# Minibinder substitutions against a gamma-glutamylcyclotransferase family protein

The chemical problem at this site was to cover scattered nonpolar side chains while accommodating the polar and charged groups between them. The target, a gamma-glutamylcyclotransferase family protein from Gammaproteobacteria, presented this mixed surface mostly on loops and helices, and the binder was a 66-residue minibinder.

Target sequence: MNHLHQAIQRCPRVAVYGTLKHGHRNHHWLNGADMLGQDRLTGITLYDLGPYPGAKLTPSTGVTVEVYAINAEQLARLDQLEGYFHHAPSQGLYNRTTLPTQYGDAWCYIYNPAVEQGSLMDSGEW

Starting binder sequence: QKVNVMPFLFELQKRARSPEIRRRLAEIKEAALEKYAGNPTDDGFFLPEETVRRVIEKARAVLREQ

A model of the two together, with the target as the first chain:
């Protein structure tokens, strides 16, 4: 069984905080996926990178996410869009990890490059 | 004849040091993908090799300015 099917068997959901959210420019990459709802995650911190945000895996007052049910094909497309490399996760543009949400665990993309503390988004809203 | 542009762009995007440079690289990416990309459920990231070379050279030129 390939790594995408294994990832979905572990966790068939994604939590998105940026350009994939409903009404944002990349939302169409989630066409066909059921939106389970909104949540606010305190296990990540949101940073403004300019044209898109990035999350770091550090505590915060909360980041608003949308959680979607996805299949392996949809996860594969998102991995290509975000630059997640399964064999070298720390070397991609984003890594991903599972985080708890009120809808169950969800995959969340975590920005690998360093961020400026001055780009912190206290609102948690992109 | 077609090449996936994204691995090359990700390597260059990681080198951006400012929001302005990241914005310019994102614009180059979006322009290339809009012109040639199909539906995201297809091979939307695979572009003609000559097009990939031109896109990457534009991105490299942006990075040389930082």
């Amino acid at each position: 069984m390939n790594h995408l099917h294994q990832a979905i068997q572990r966790c068939p959901r994604v939590a998105v905080y940026g350009t994939l959210k409903h009404g944002h420019r990349n939302h169409h990459w989630l066409n066909g996926a059921d939106m389970l709802g909104q949540d606010r995650l305190t296990g990540i911190t949101l940073y403004d990178l300019g044209p898109y945000p990035g999350a770091k895996l550090t505590p915060s007052t909360g980041v608003t996410v949308e959680v979607y049910a996805i299949n392996a094909e949809q996860l594969a497309r998102l991995d290509q869009l975000e630059g997640y490399f399964h064999h070298a996760p720390s070397q991609g543009l984003y890594n991903r990890t599972t985080l708890p949400t009120q809808y169950g665990d969800a995959w969340c993309y975590i920005y690998n490059p360093a961020v400026e503390q001055g780009s912190l988004m206290d609102s948690g809203e992109w | 004849q077609k090449v996936n542009v994204m691995p090359f762009l990700f390597e260059l995007q990681k080198r951006a040091r400012s929001p302005e440079i990241r914005r310019r690289l994102a614009e180059i990416k979006e322009a290339a993908l809009e012109k040639y990309a199909g539906n995201p459920t297809d091979d939307g990231f695979f572009l003609p090799e000559e097009t990939v070379r031109r896109v990457i050279e534009k991105a490299r030129a942006v990075l040389r300015e930082q």

All structures and effects on binding were computed rather than measured, with each outcome reflecting a prediction of how well the interface fitted together. Each trial was compared with the working design, the best variant up to that point.

Trial 1. Lys14Asn was predicted to diminish binding severely. In the binder's first helix, Lys14 had hydrogen-bonded to the backbone of target Gln91 and lain against target Leu93 and Pro113. The variant could not be placed reliably on the target. Asparagine was probably too short and polar to replace the hydrocarbon stretch of lysine.

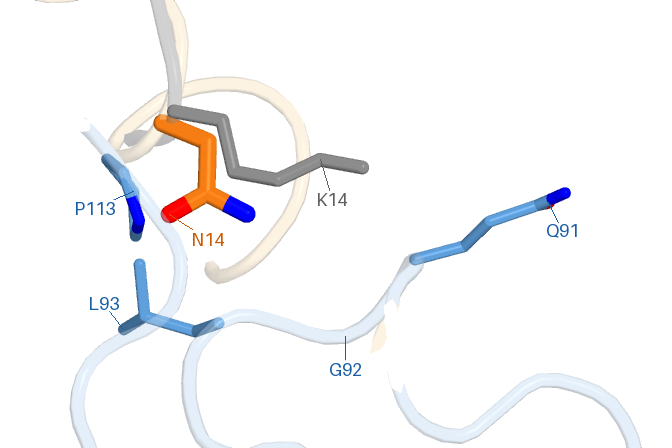
Lys14Asn laid onto the earlier pose near target Gln91, Leu93 and Pro113, with the old side chain gray, the new one orange and target residues blue. Here and below, any dashes link polar atoms that lie close in one sampled model; the discussion ignores those that don't recur across predictions.

Trial 2. Phe45His scored below the working design and was dropped. This binder loop residue had rested against target Trp29 and Gln80, whereas histidine only grazed Gln80. Elsewhere, binder Pro7 gained contact with target Phe85, and binder Gln13 a hydrogen bond to target Tyr52. These apparently did not compensate for the poorer packing of a smaller, more polar ring.

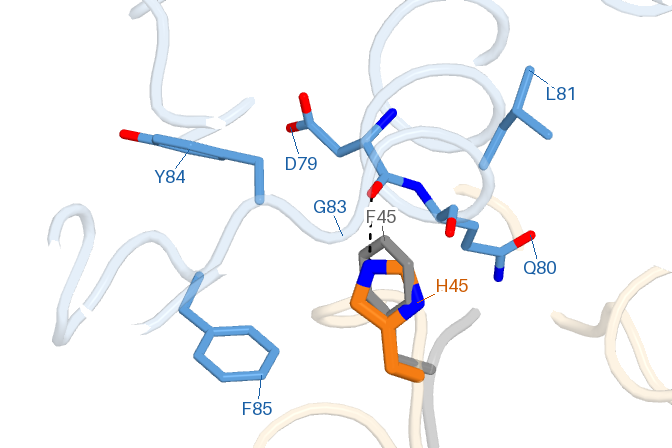
Phe45His near target Gln80, Leu81 and Phe85, with the old binder laid onto the new pose.

Trial 3. Phe10Thr underperformed heavily in silico. From the first helix, the phenylalanine had covered the target stretch from Gln80 to Gly83, along with Phe85 and Leu93. Threonine gave no dependable binding arrangement, perhaps because its hydroxyl was costly to bury beside those nonpolar side chains.

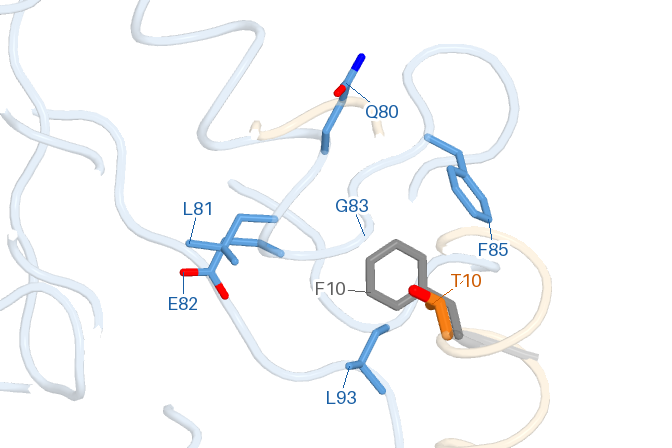
Phe10Thr laid onto the earlier pose near target Leu81, Phe85 and Leu93.

Trial 4. Phe10Ala scored far below the working design, which remained the starting sequence. Again the complex was too uncertain for new contacts to be assigned. A lone methyl group probably offered too little surface to target Phe85 and Leu93, where the ring had been.

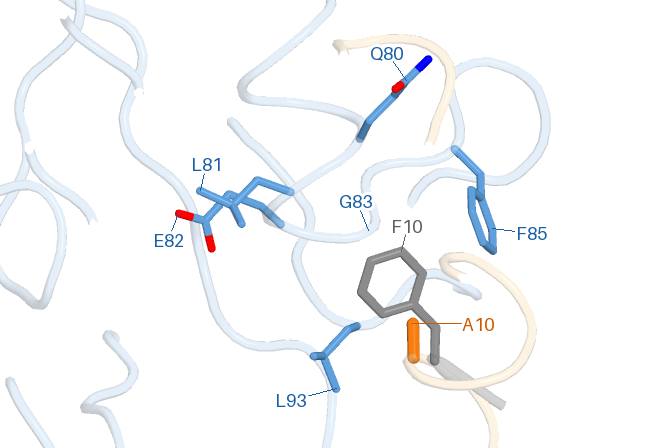
Phe10Ala laid onto the earlier pose near target Leu81, Phe85 and Leu93.

Trial 5. Arg22Val was predicted to diminish binding sharply. Arg22, in the binder's second helix, had stretched along target Leu49 and Pro51 and hydrogen-bonded to the Leu49 backbone. No trustworthy placement emerged with valine, which presumably lacked the reach for this loop and had no side-chain donor to offer it.

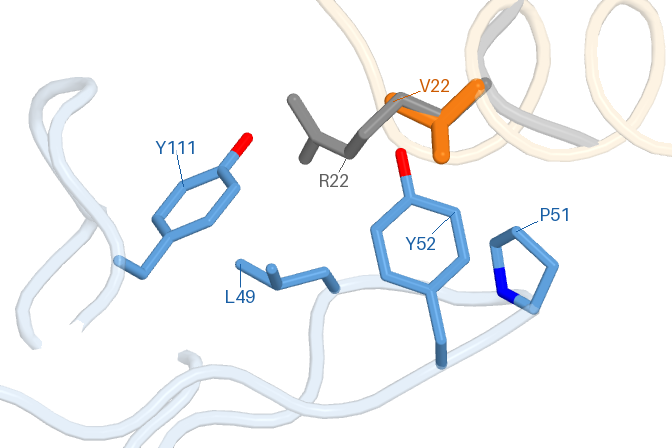
Arg22Val laid onto the earlier pose near target Leu49, Pro51 and Tyr52.

Trial 6. Asp42Glu outperformed the working design in silico and was carried forward. The aspartate, in a binder loop, had made no consistent contact with the target, while glutamate brushed target Leu4 and Gln80. An extra methylene may have helped by adding reach at the same charge, although such faint contacts did not fully explain the gain.

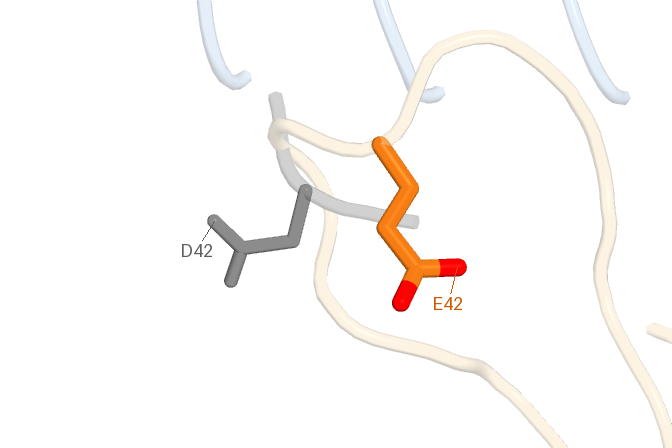
Asp42Glu with the old binder laid onto the new pose and no target residue close enough to be drawn.

Trial 7. Asp43Tyr scored below the working design and was set aside. In the binder loop, aspartate had lain against target His3, but tyrosine only skimmed target Gln80. Binder Met6 also lost contact with target Gln80, and binder Pro40 with target Glu73, suggesting that the bulky ring disturbed the surrounding fit.

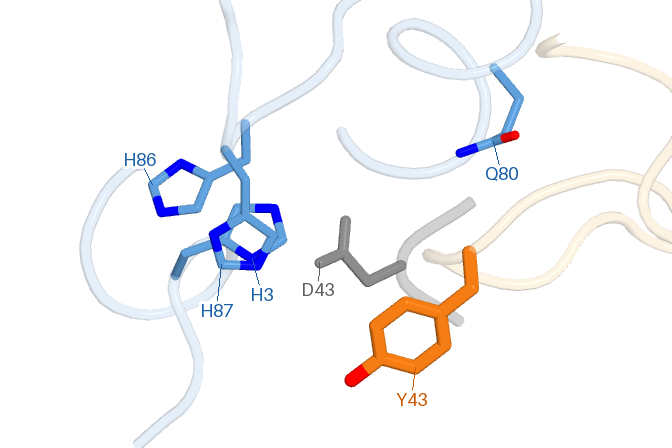
Asp43Tyr with target His3, Gln80, His86 and His87.

Trial 8. Phe10Val was predicted to boost binding greatly, and the working design became Phe10Val/Asp42Glu. With Glu42 present, the binder's phenylalanine had touched target Gly83, Phe85 and Gly92. Valine sat against target Phe85, Gly92 and Leu93, while binder Met6 lost its contact with target Gln80. A compact, branched hydrocarbon seemed to suit this target loop, alanine being too small and the similarly shaped threonine too polar. Those two were tested with Asp42, however, so the comparison was not exact.

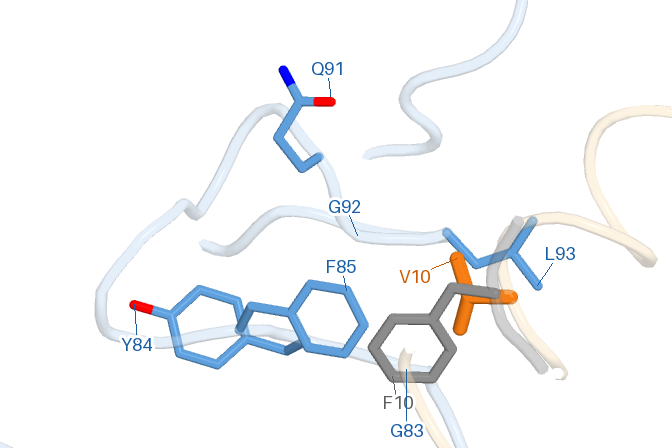
Phe10Val with target Gly83, Phe85, Gly92 and Leu93.

Trial 9. Lys29Met underperformed in silico by a wide margin and was not kept. Lysine in the second helix had donated a hydrogen bond to the backbone of target Leu81. Methionine instead met target Phe85, with the binder sitting differently on the target. Its thioether could not replace the amine as a donor, so that bond may have helped set the binder's orientation.

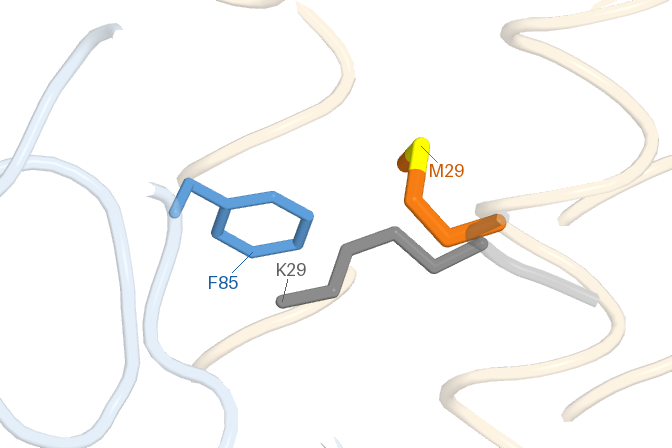
Lys29Met near target Phe85, with the old binder laid onto the new pose.

Trial 10. Glu30Tyr scored about level with the working design and was not adopted. This second-helix glutamate had formed a salt bridge with target Arg25 and a hydrogen bond with target Asn26. Tyrosine kept a hydrogen bond to Asn26 and leaned on target Arg25, Asn26 and Leu81. Binder Glu27 and Glu34 now paired with Arg25, which, together with the new packing, plausibly offset the lost charge.

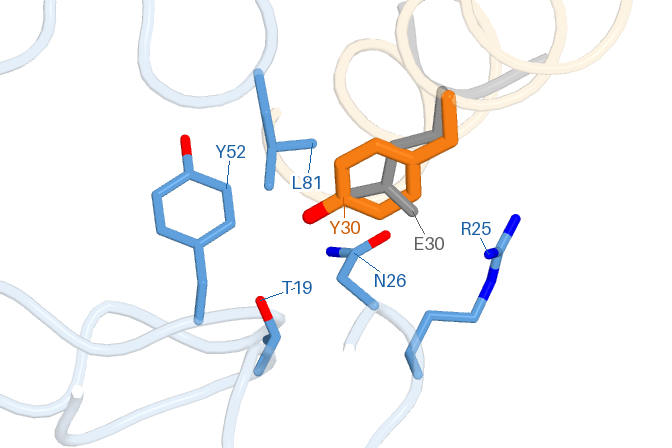
Glu30Tyr with target Arg25, Asn26 and Leu81.

Trial 11. Lys14Leu left predicted binding essentially unchanged, and lysine stayed. Leucine gave up the hydrogen bond to the target Gln91 backbone, but kept contact with target Pro113 and added Leu93. Binder Met6 and Pro7 lost contact with target Phe85, and binder Arg22 its packing against target Leu49. Set beside Lys14Asn, this suggested that the hydrogen bond was dispensable when enough nonpolar surface remained.

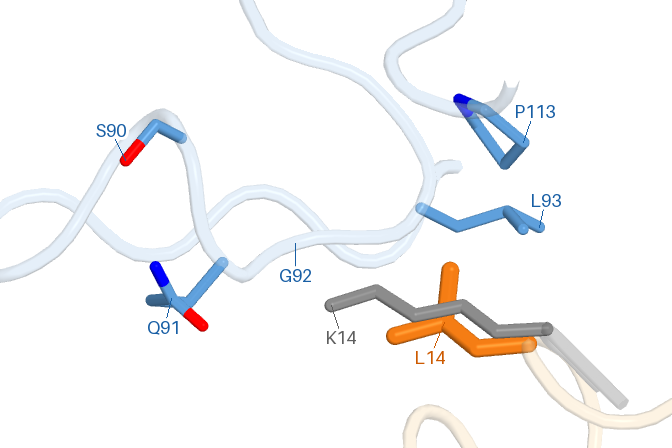
Lys14Leu with target Gln91, Leu93 and Pro113.

Trial 12. Glu34Met performed much like the working design in silico and was not retained. From the second helix, glutamate had both touched and hydrogen-bonded to target His28, whereas methionine lay across target His28 and Trp29. Exchanging a polar bond for more aromatic contact appeared to be an even trade.

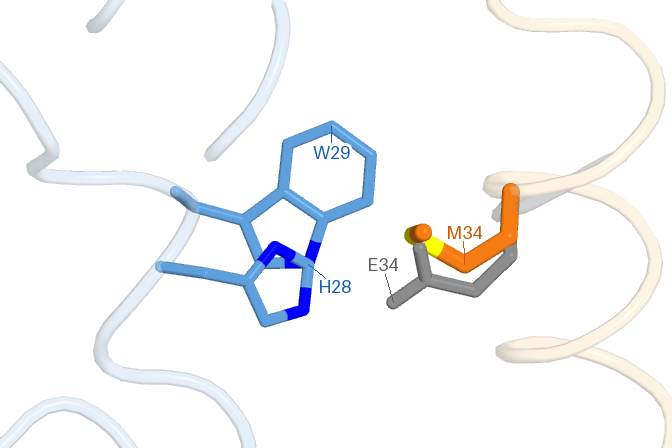
Glu34Met with target His28 and Trp29.

Trial 13. Met6Gln scored on a par with the working design, so methionine remained in the first helix. Both side chains contacted target Phe85, and glutamine added a hydrogen bond to the backbone of target Gln80. Any benefit may have been cancelled by the cost of desolvating the amide, or by binder Pro7 losing contact with Phe85.

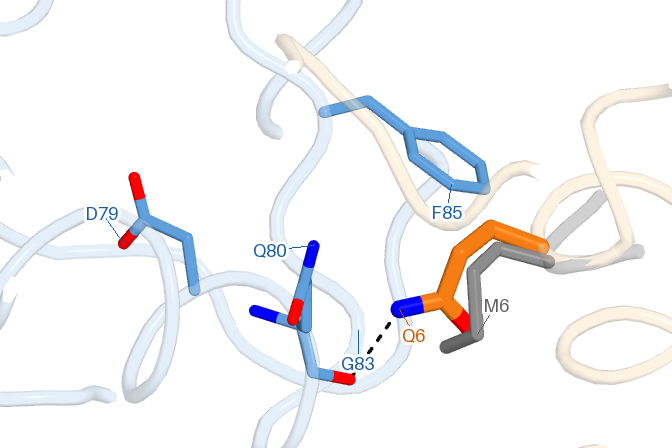
Met6Gln with target Gln80, Gly83 and Phe85.

Trial 14. Pro40Ile was predicted to boost binding and joined the working design. The binder's loop proline had rested on target Glu73, Ala76 and Arg77, while isoleucine engaged target Trp29, Arg77 and Gln80. Binder Met6 shifted from target Phe85 to Gln80, and binder Glu42 settled against target Leu4. Hydrogen bonds were lost between the binder Gly38 backbone and target Arg77, and between binder Asp43 and target His3. Nonpolar contact with the tryptophan ring, perhaps helped by a less constrained loop, seemed to outweigh those losses.

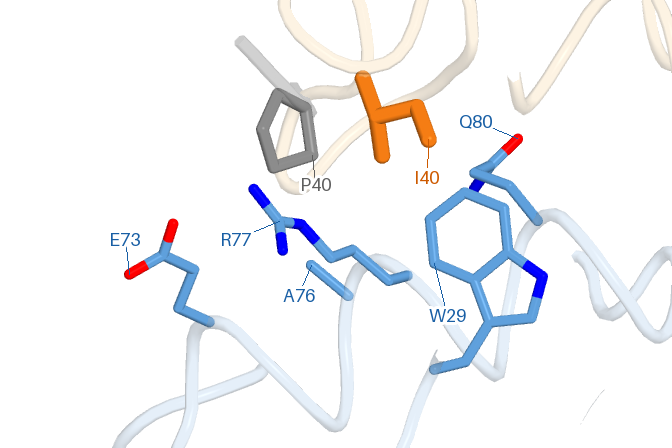
Pro40Ile with target Trp29, Glu73, Ala76, Arg77 and Gln80.

Trial 15. Pro19Leu made no appreciable difference to predicted binding and was left out. In the second helix, proline had only grazed target Leu49, Gly50 and Pro51. Leucine made firmer contact with Gly50, but binder Arg22 came away from target Tyr52, possibly balancing the gain.

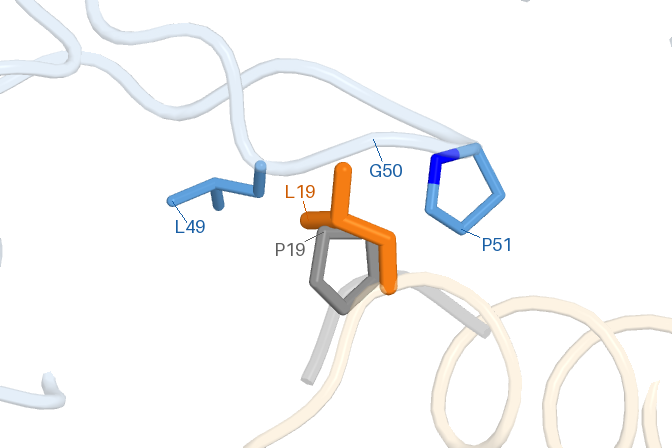
Pro19Leu with target Leu49, Gly50 and Pro51.

Trial 16. Asp43Ser roughly matched the working design in silico and was not taken up. The loop aspartate by now made only glancing contact with target His3, and serine had no lasting partner. The charge therefore seemed unnecessary here, consistent with bulk having been the difficulty for tyrosine.

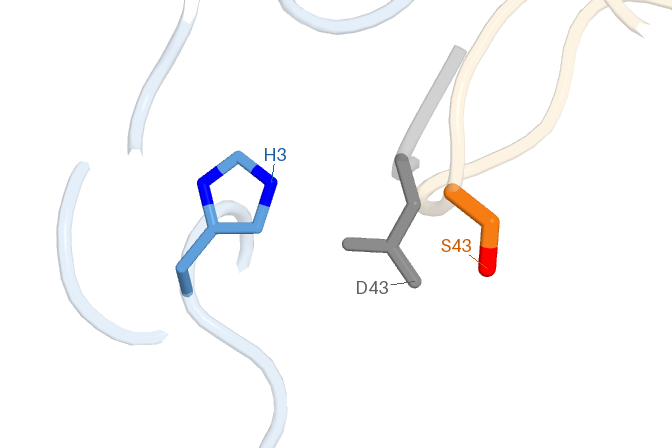
Asp43Ser with target His3.

Trial 17. Gln13Val scored about the same as the working design, which kept glutamine. Either residue reached target Leu93 from the first helix, although binder Val10 lost contact with target Gly83 in the variant. Position 13 appeared to supply packing that did not depend on the amide.

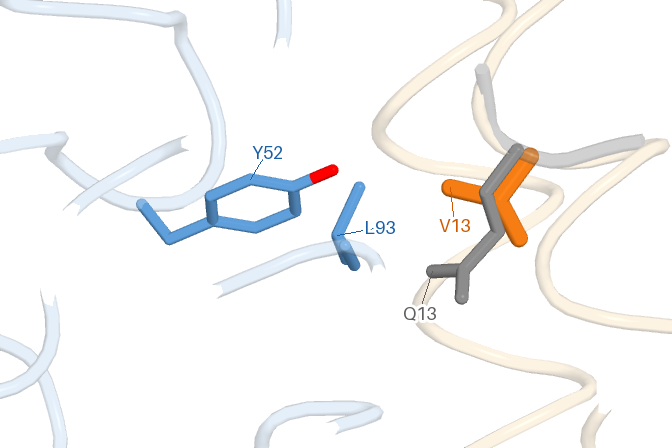
Gln13Val with target Tyr52 and Leu93.

Trial 18. Ala37Arg was predicted to leave binding about as it was, and alanine stayed. Both residues contacted target Trp29 from the second helix, but arginine also brought its positive charge near target Arg77. Repulsion may have offset any benefit from the longer side chain.

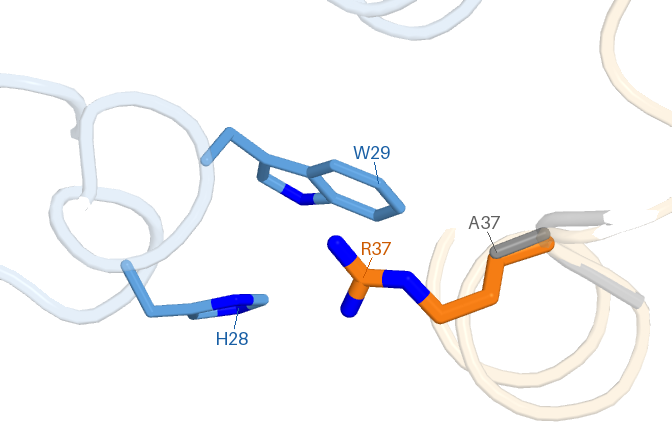
Ala37Arg with target His28 and Trp29.

The best design overall was Phe10Val/Pro40Ile/Asp42Glu, which scored far above the start and had a confidently predicted interface.

Final binder sequence: QKVNVMPFLVELQKRARSPEIRRRLAEIKEAALEKYAGNITEDGFFLPEETVRRVIEKARAVLREQ

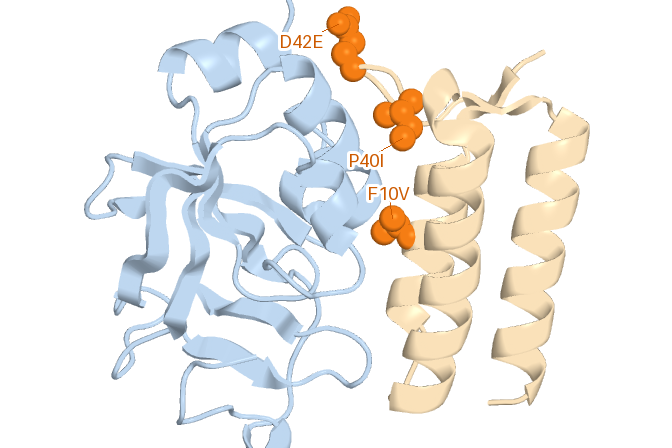
The whole final complex, with the target pale blue, the binder pale orange and the Phe10Val/Pro40Ile/Asp42Glu side chains as orange spheres.

The predictions favored a binder that paired well-fitted nonpolar side chains with long hydrogen-bond donors reaching the target backbone. On the first helix, they preferred valine at position 10 against target Phe85 and Leu93, and a substantial hydrocarbon portion, from lysine or leucine, at position 14 beside target Pro113. On the second helix, they favored Arg22 and Lys29 for the backbones of target Leu49 and Leu81, while positions 30 and 34 could trade polar interactions for packing. In the binder loop, they preferred isoleucine at 40 against target Trp29, glutamate at 42 near target Leu4, and phenylalanine at 45 against target Gln80. They argued against a tiny or polar residue at binder position 10, a short polar one at 14, loss of the donors at 22 and 29, a bulky ring at 43 and a more polar ring at 45.